The target is a DinB-like domain-containing protein from Bacillales.

Target sequence: MLVKNLGQTRLMLLDSIKELTDKQLNQKQSSEKWSISQVLFHLYTTEKEIALLIFNSLNSGSKKIAERDLSILVENSVKNMTTNEPPEEYITKNELIGLLEESRFQYVQAIFNEVHAHVLLEKSVEHPEFGWISSQDLLEFIWHHEKGYIKQIEEIKQGLN

Starting minibinder sequence: MPIDPDDLDDEDWQAIFLVMRIVRLERRNAARGNDPELEAQVEALRRLAEERMSRESLERAERFVRENMGDYLRR

Predicted structure:
Amino acid sequence: MLVKNLGQTRLMLLDSIKELTDKQLNQKQSSEKWSISQVLFHLYTTEKEIALLIFNSLNSGSKKIAERDLSILVENSVKNMTTNEPPEEYITKNELIGLLEESRFQYVQAIFNEVHAHVLLEKSVEHPEFGWISSQDLLEFIWHHEKGYIKQIEEIKQGLN
Amino acid sequence: MPIDPDDLDDEDWQAIFLVMRIVRLERRNAARGNDPELEAQVEALRRLAEERMSRESLERAERFVRENMGDYLRR
């Protein structure tokens, strides 16, 4: 179900931007608000960073911890606009989709190829913002987080042109 | 018959991600006029697909990508 949810959410993301031009993706409403391209780049970097945290945790001793409420973590992440600002340079839709494919296949899917499902439940990782969280819950956060930003993309779209 | 996304399981979605990677590399290779390094990468990924995925999941994934993902690469 985890991989299915990742895939279905990614399809929703791609559908949300399918009719947009490169210009629309890069349009900023103000200097304090992200463009859609910045949102997409943030999703790419978050996915890549989560996968790297999990790979690094595989070499450490850790124990199983209780499931976390991911909806609260996602809400805070979307509202707070992270300190890692995405670049403001113009970037095409095709290039952004390529980055998202890279983070999914080369990083996230590599975890599923190399790590048994029961290990993901048993291994925890210390996330800089969330504290201790299971590898499973951190992977689930990816699609929950992406869903939250799809809502933001739909809001930005209403202000385009 | 279009593939219903709700009928796809986790192995199907893993195959879809792999096929998307292959398709993207093939398009890049065509744009560069046949880059031997990209050709080698595609060949390695196709071998990985045959080793890791069922024929049925690969066939569903290839059909799904053809039906749904090609449009996302058009502008």
């Amino acid at each position: 179900m985890l991989v299915k949810n990742l895939g279905q959410t990614r399809l929703m993301l791609l559908d949300s931007i399918k009719e947009l031009t490169d210009k629309q993706l890069n349009q900023k409403q103000s200097s304090e608000k992200w463009s859609i391209s910045q949102v997409l780049f943030h999703l790419y970097t978050t996915e890549k960073e989560i996968a790297l945290l999990i790979f690094n945790s595989l070499n450490s001793g850790s124990k199983k911890i209780a499931e976390r409420d991911l909806s609260i973590l996602v809400e805070n992440s979307v509202k707070n606009m992270t300190t890692n600002e995405p670049p403001e340079e113009y970037i095409t839709k095709n290039e952004l989709i390529g980055l998202l494919e890279e983070s999914r296949f080369q990083y996230v899917q590599a975890i599923f190829n190399e790590v048994h499902a029961h290990v993901l439940l048993e291994k925890s990782v210390e996330h800089p913002e969330f504290g201790w969280i299971s590898s499973q819950d951190l992977l689930e956060f990816i699609w929950h987080h992406e869903k939250g930003y799809i809502k933001q993309i739909e809001e930005i779209k209403q202000g385009l042109n | 018959m279009p593939i219903d996304p709700d009928d796809l399981d986790d192995e199907d979605w893993q195959a879809i991600f792999l096929v998307m990677r292959i398709v993207r590399l093939e398009r890049r290779n065509a744009a560069r006029g046949n880059d031997p390094e990209l050709e080698a990468q595609v060949e390695a990924l196709r071998r990985l697909a045959e080793e890791r995925m069922s024929r049925e999941s690969l066939e569903r994934a290839e059909r799904f990508v053809r039906e749904n993902m090609g449009d996302y690469l058009r502008r």

Both the structures and the changes in binding come from a model's assessment of each predicted interface, not from measurement.

The first design applies L8E+R24N to the starting binder. Leu8, in a loop, only grazes the target's Lys4, while Arg24, in helix 1, hydrogen-bonds to the backbone of the target's Asn94 and rests against its Gly98. The design ranks far lower than the start, with no reliable placement on the target. Asparagine may be too short to replace arginine, although the new charge at position 8 could also contribute. The starting binder remains the current lead.

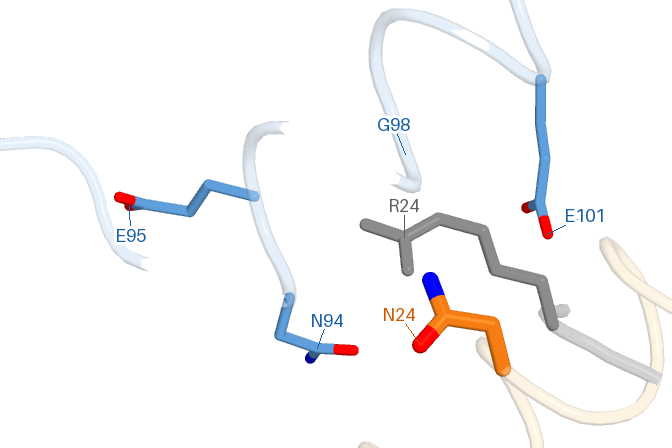
R24N near the target's Asn94, Gly98 and Glu101, with the old side chain in gray, the new one in orange and target residues in blue. Throughout, dashed lines are the polar contacts of just the one model drawn; the description keeps to bonds found in a majority of the models.

Next, F17L+R24A shortens Arg24 together with Phe17, a helix 1 residue that lies against the target's Gly7, Arg104 and Gln109. The pair is predicted to destabilize the complex greatly, and is dropped. No dependable binding mode emerges. Trimming both side chains plausibly leaves helix 1 with too little surface to hold it in place.

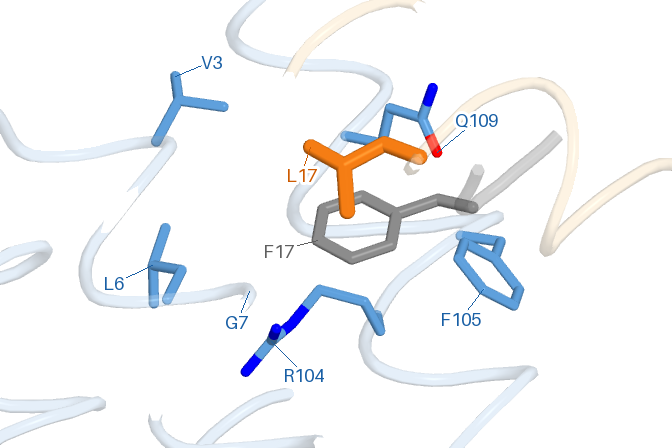
F17L among the target's Gly7, Arg104, Phe105 and Gln109.

R24N+F64Y pairs asparagine at position 24 with a mutation in helix 3, where Phe64 brushes the target's Leu11. This design ranks far below the current lead and cannot be positioned with confidence. Loss of Arg24 is common to all the designs so far, which suggests that its reach toward the target's Asn94 matters, though none isolates it.

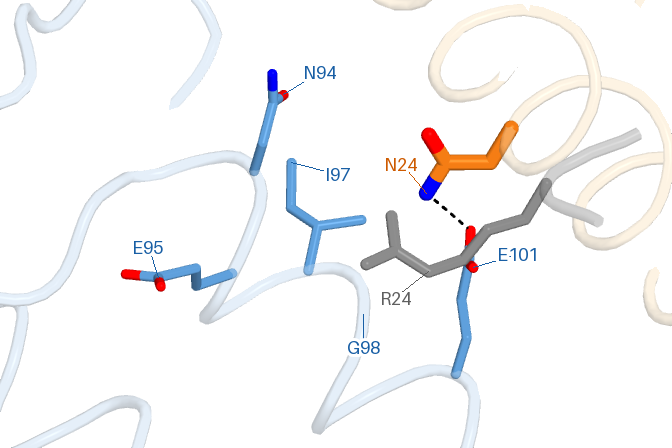
R24N beside the target's Asn94, Ile97, Gly98 and Glu101.

G70A+L73F alters helix 3, where Gly70 has no consistent target contact and Leu73 only skims the target's Asn94. The design ranks higher and becomes the current lead. Neither new side chain holds a contact, but elsewhere the binder's Arg24 gains a hydrogen bond to target Asn94, its Arg52 meets target Asn113, and its Tyr72 hydrogen-bonds to target Asp15. Alanine favors a helix more than glycine does, so the benefit may be indirect, through a steadier binder fold.

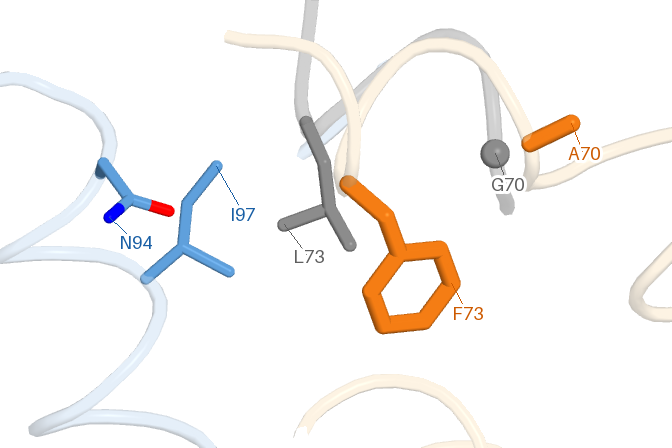
G70A+L73F with the target's Asn94 and Ile97.

On this background, M20A+E37A truncates Met20 in helix 1, which lightly touches the target's Leu14 and Glu101, and Glu37 in helix 2, which has no lasting target contact. The mutations are predicted to destabilize the complex and are not kept. Ala20 still grazes target Glu101 but no longer reaches Leu14, while the binder's Arg24 regains its bond to the backbone of target Asn94. Methionine may fill useful space, but these small contact changes do not settle the cause.

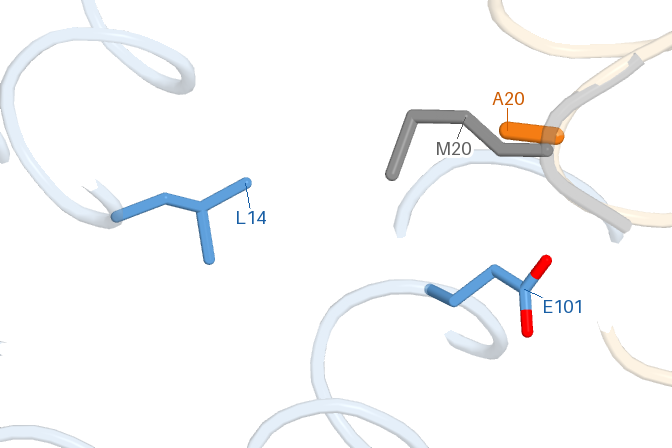
M20A next to the target's Leu14 and Glu101.

P5Y+R75Q changes loops at both ends of the binder. Pro5 sits against the target's Leu11 and makes a backbone hydrogen bond to its Gln8, while Arg75 lies near the like-charged target Lys93. The result ranks far lower, and its position on the target is uncertain. Any relief of charge repulsion is evidently not enough. Proline's rigid ring may help shape the loop, or Arg75 may have a role that its contacts do not reveal.

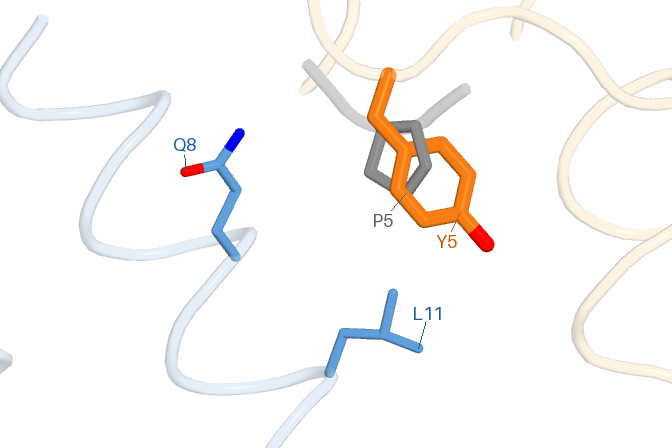
P5Y by the target's Gln8 and Leu11.

In F64N+R75Q, the same charge removal accompanies replacement of Phe64, at the fringe of the target's Leu11. A large destabilization of the complex is predicted, with no trustworthy arrangement of the partners. Polar asparagine could disturb packing within the binder. However, both designs containing R75Q fare badly, so that mutation is also a suspect.

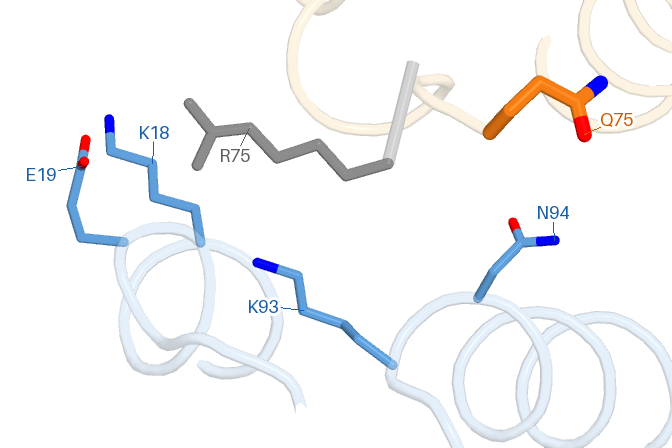
R75Q near the target's Lys18, Glu19, Lys93 and Asn94.

W13T+R24N replaces two large residues of helix 1. Trp13 covers the target's Val3, Lys4, Gly7 and Gln8. In the current lead, Arg24 hydrogen-bonds to target Asn94, rests against Gly98 and forms a salt bridge with Glu101 on that same target helix. The design ranks far lower and finds no convincing placement. Neutral asparagine cannot preserve a salt bridge, and threonine offers much less surface than tryptophan, so either could be responsible.

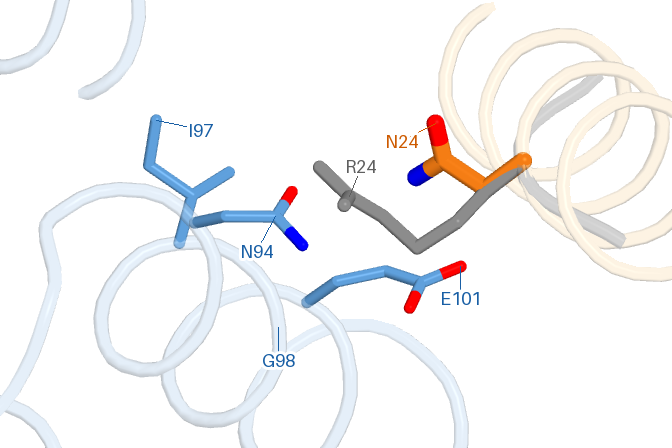
R24N, with the variant laid onto the earlier design's pose, near the target's Asn94, Gly98 and Glu101.

R24M+F64V puts a long, uncharged side chain where Arg24 meets the target's Asn94 and Glu101, and shrinks Phe64 beside target Leu11. This combination is predicted to destabilize the complex severely, leaving the binding mode unresolved. Methionine has much of arginine's length but lacks its charge and hydrogen-bond donors. Length alone may therefore be insufficient, although Val64 clouds the comparison.

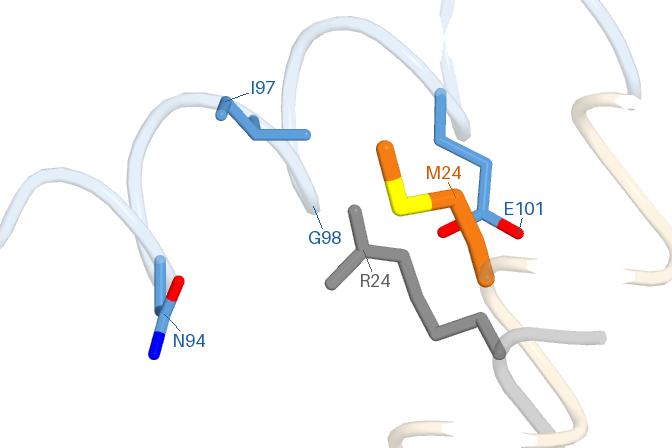
R24M facing the target's Asn94, Ile97, Gly98 and Glu101.

D6N+R21K makes two conservative mutations. The loop residue Asp6 hydrogen-bonds to the target's Gln8 and, through its own backbone, to target Lys4. Arg21, in helix 1, leans on target Phe105. The design ranks lower than the current lead. Asn6 and Lys21 retain those interactions, and the binder's Arg24 gains a bond to the backbone of target Asn94, so the contacts do not explain the drop. Losing a negative charge near target Lys4 is one possible cause.

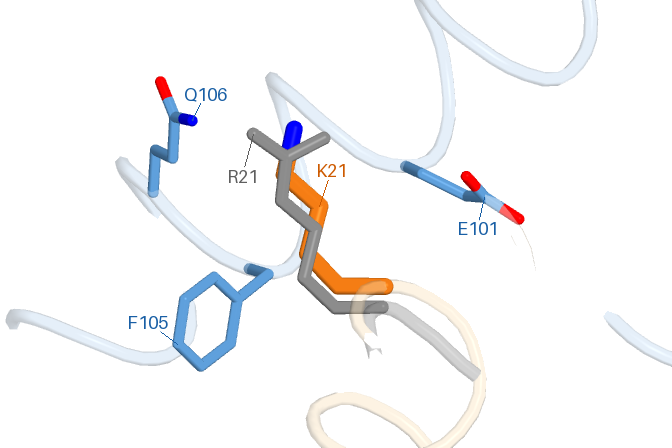
R21K alongside the target's Glu101, Phe105 and Gln106.

L45V+R52Q falls in helix 2, where Leu45 contacts the target's Phe105 and Arg52 contacts its Asn113. The prediction is a less stable complex, so the current lead stands. Gln52 still meets target Asn113, but Val45 loses hold of Phe105. The binder's Met69 gains contact with target Leu11, while its Gln14 loses packing against target Gln109 and its Tyr72 loses the bond to target Asp15. Valine, a carbon shorter than leucine, probably cannot span the gap to the aromatic ring.

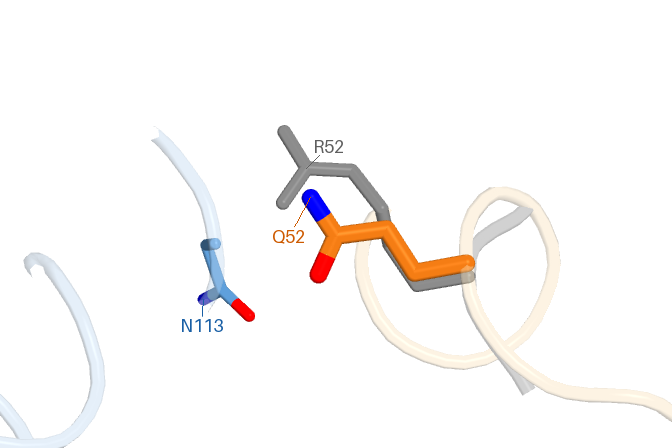
R52Q beside the target's Asn113.

M53Y+M69F exchanges two methionines for aromatic residues. Met53, in a loop, just reaches the target's Gln109, and Met69, in helix 3, makes glancing contact with its Leu11. The pair is predicted to stabilize the complex and is carried forward into the current lead. Tyr53 remains peripheral, whereas Phe69 settles against target Leu11 and Leu14. The binder's Tyr72 trades its bond to target Asp15 for one to the Leu14 backbone, and its Arg24 and Arg52 gain hydrogen bonds to the target's Asn94 backbone and Asn113, respectively. A nonpolar ring covering a leucine patch is a plausible explanation, though Tyr53 may share the credit.

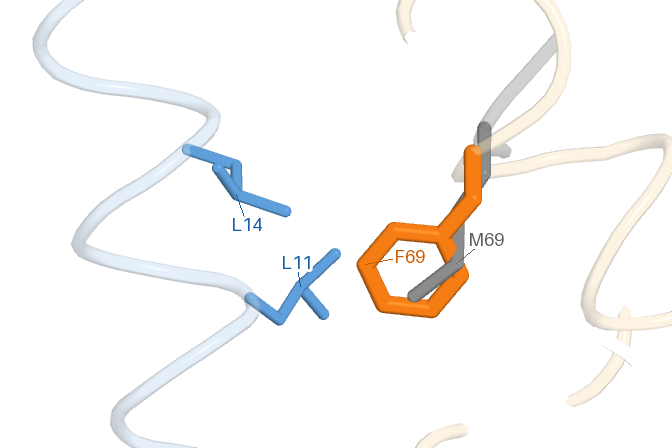
M69F with the target's Leu11 and Leu14.

F17Y+Y53L adds a hydroxyl to the ring that lies against the target's Gly7, Arg104 and Gln109, and replaces Tyr53 at the edge of target Gln109. It ranks far below the current lead, and no well-defined complex is predicted. The space around position 17 may not accommodate a longer ring, or leucine may be a poor fit for the binder's loop.

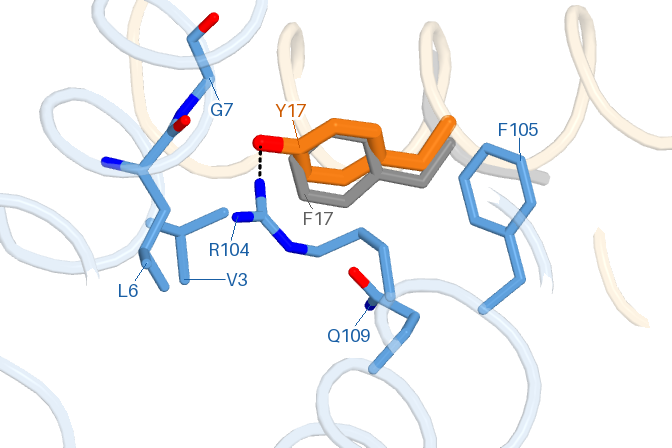
F17Y amid the target's Val3, Gly7, Arg104 and Gln109.

W13V+R52N removes the tryptophan spread over the target's Val3, Lys4, Gly7 and Gln8, along with the arginine hydrogen-bonded to its Asn113. The ranking is essentially unchanged, and the current lead is retained. Val13 contacts only target Gly7, Asn52 has no stable partner, and the binder shifts. Its Ile3 now meets target Asp15 and its Pro5 meets target Gln8 and Met12, while its Asp6 and Asp10 give up hydrogen bonds near the target's N terminus. The new packing appears to offset the losses, so a similar rank can conceal a different interface.

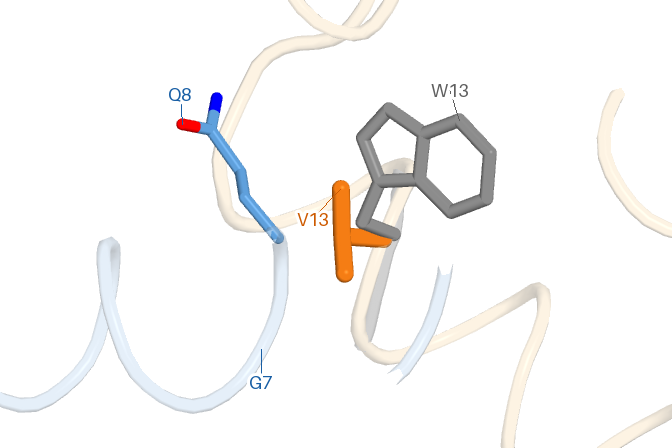
W13V, with the old binder laid onto the new pose, near the target's Gly7 and Gln8.

R52Q+F69N puts amides in place of Arg52, bonded to the target's Asn113, and Phe69, seated on its Leu11 and Leu14. Together they are predicted to destabilize the complex sharply, and the binder has no reliable position. Glutamine at position 52 keeps contact in an earlier design, so suspicion leans toward asparagine, which is small and polar for a leucine patch.

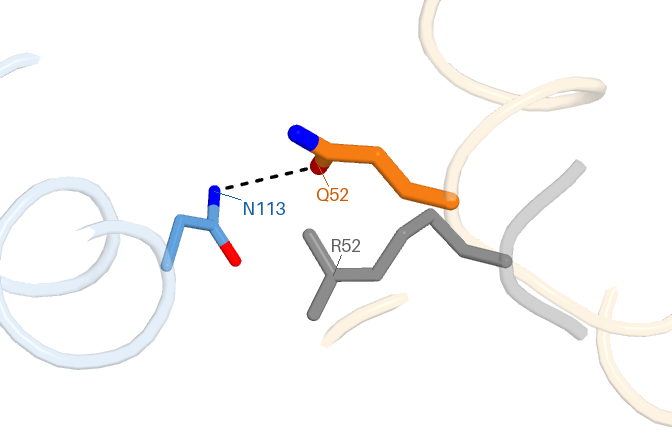
R52Q opposite the target's Asn113.

With F17H+F69H, histidine replaces both the phenylalanine against the target's Gly7, Arg104 and Gln109 and the one against its Leu11 and Leu14. The design ranks far lower and yields no credible binding geometry. Histidine is aromatic but smaller and more polar, so it probably covers the leucines poorly. Its effect at position 17 cannot be separated out.

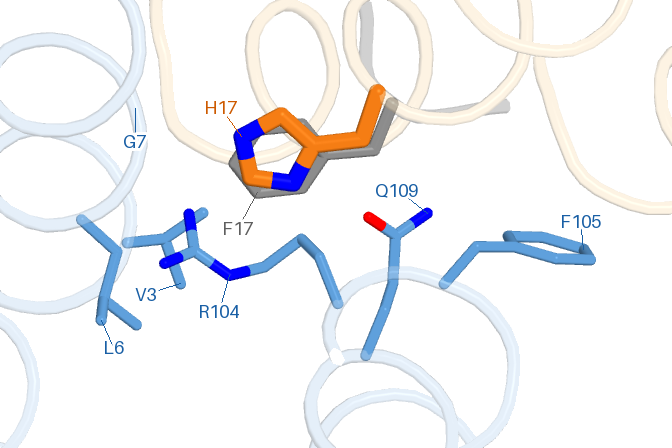
F17H surrounded by the target's Gly7, Arg104, Phe105 and Gln109.

L18I+F69Y changes the branching of Leu18, which contacts the target's Phe105 from helix 1, and adds a hydroxyl to the ring on target Leu11 and Leu14. This variant ranks lower and is set aside. Ile18 keeps its contact, but Tyr69 retains only target Leu11. The binder gains a salt bridge from Asp6 to target Lys4 and new packing through its Trp13 and Arg28, yet its Asp10 loses interactions with target Met1 and Lys4, and its Arg21 leaves target Phe105. The hydroxyl may suit the leucine patch poorly, or isoleucine may nudge helix 1.

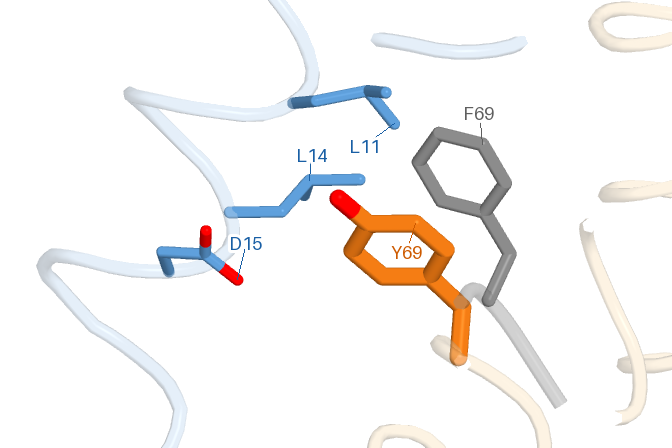
F69Y near the target's Leu11, Leu14 and Asp15.

F17N+R52K substitutes a small amide for the ring against the target's Gly7, Arg104 and Gln109, and lysine for the arginine at target Asn113. The design is predicted to stabilize the complex and takes over as the current lead. Asn17 both touches and hydrogen-bonds to target Gln109, while Lys52 preserves the hydrogen bond to Asn113. Amides can donate and accept hydrogen bonds, so a well-placed pair may repay the lost ring packing, although lysine could also contribute. The earlier losses involving position 17 thus do not mean that phenylalanine is required there.

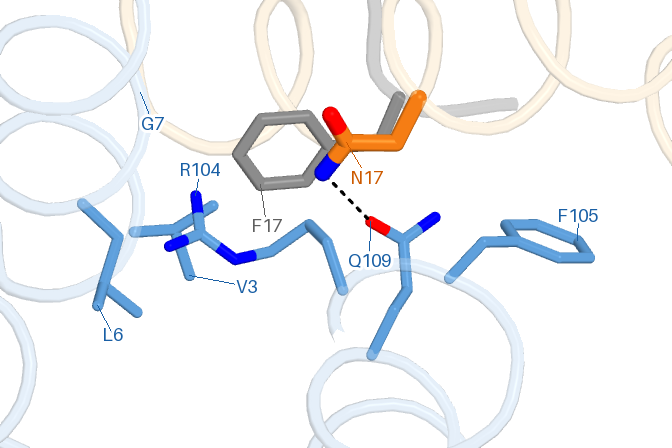
F17N with the target's Gly7, Arg104, Phe105 and Gln109.

L18Q+R21N changes two helix 1 residues that lie against the target's Phe105, with Arg21 also forming a salt bridge to target Glu101. It ranks far lower than the current lead. Gln18 leaves the ring and only brushes target Gln109 and Asn113, while Asn21 still touches Phe105 but lacks the salt bridge. The binder's Leu45 also loses target Phe105 and its Gln14 loses target Gln109, despite new contacts from its Leu8, Gln14 and Met20. The likely cost is poorer nonpolar cover for the ring combined with the missing charge pair.

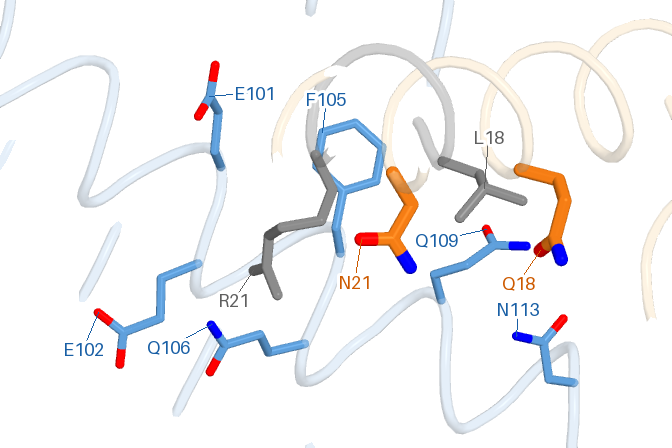
L18Q+R21N across from the target's Glu101, Phe105, Gln109 and Asn113.

The best design overall carries F17N+R52K+M53Y+M69F+G70A+L73F. It ranks far higher than the starting binder, and its interface is predicted with confidence.

Final sequence: MPIDPDDLDDEDWQAINLVMRIVRLERRNAARGNDPELEAQVEALRRLAEEKYSRESLERAERFVRENFADYFRR

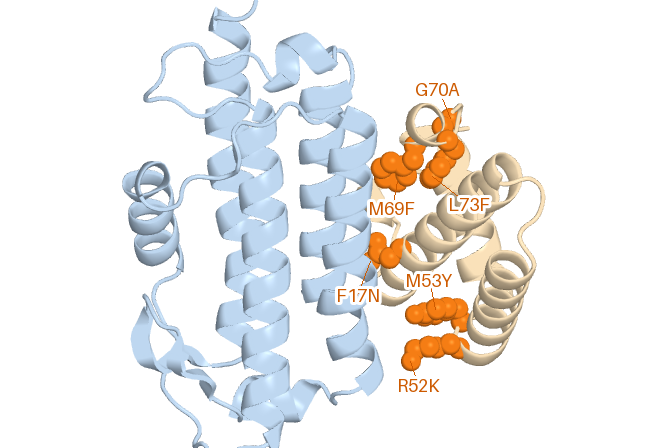
The whole final complex, with the target in pale blue, the binder in pale orange and side chains that differ from the start as orange spheres.

Against this target, the predictions favor a binder whose helix 1 combines nonpolar packing with well-placed polar groups, though the paired mutations make each preference an inference. Arginines at binder positions 21 and 24 suit the region around target Glu101, and leucines at 18 and 45 cover target Phe105. The binder's Gln14 and Asn17 hydrogen-bond to target Gln109, while lysine or arginine at 52 reaches target Asn113. Near the target's N terminus, the binder's Pro5, Asp6, Asp10 and Trp13 supply packing and hydrogen bonds, although a shifted arrangement can do without the tryptophan. In helix 3, the favored design places Phe69 on target Leu11 and Leu14 and Tyr72 on target Leu14 and Ile97, with its Ala70 and Phe73 perhaps helping indirectly.

The predictions disfavor designs that replace the binder's Arg21 or Arg24, reshape or add polarity to its leucines around target Phe105, or bring polar groups to position 69. Designs that alter the binder's Phe64 or Arg75 also rank far lower, so sparse contact with the target is no assurance that a position is free to change.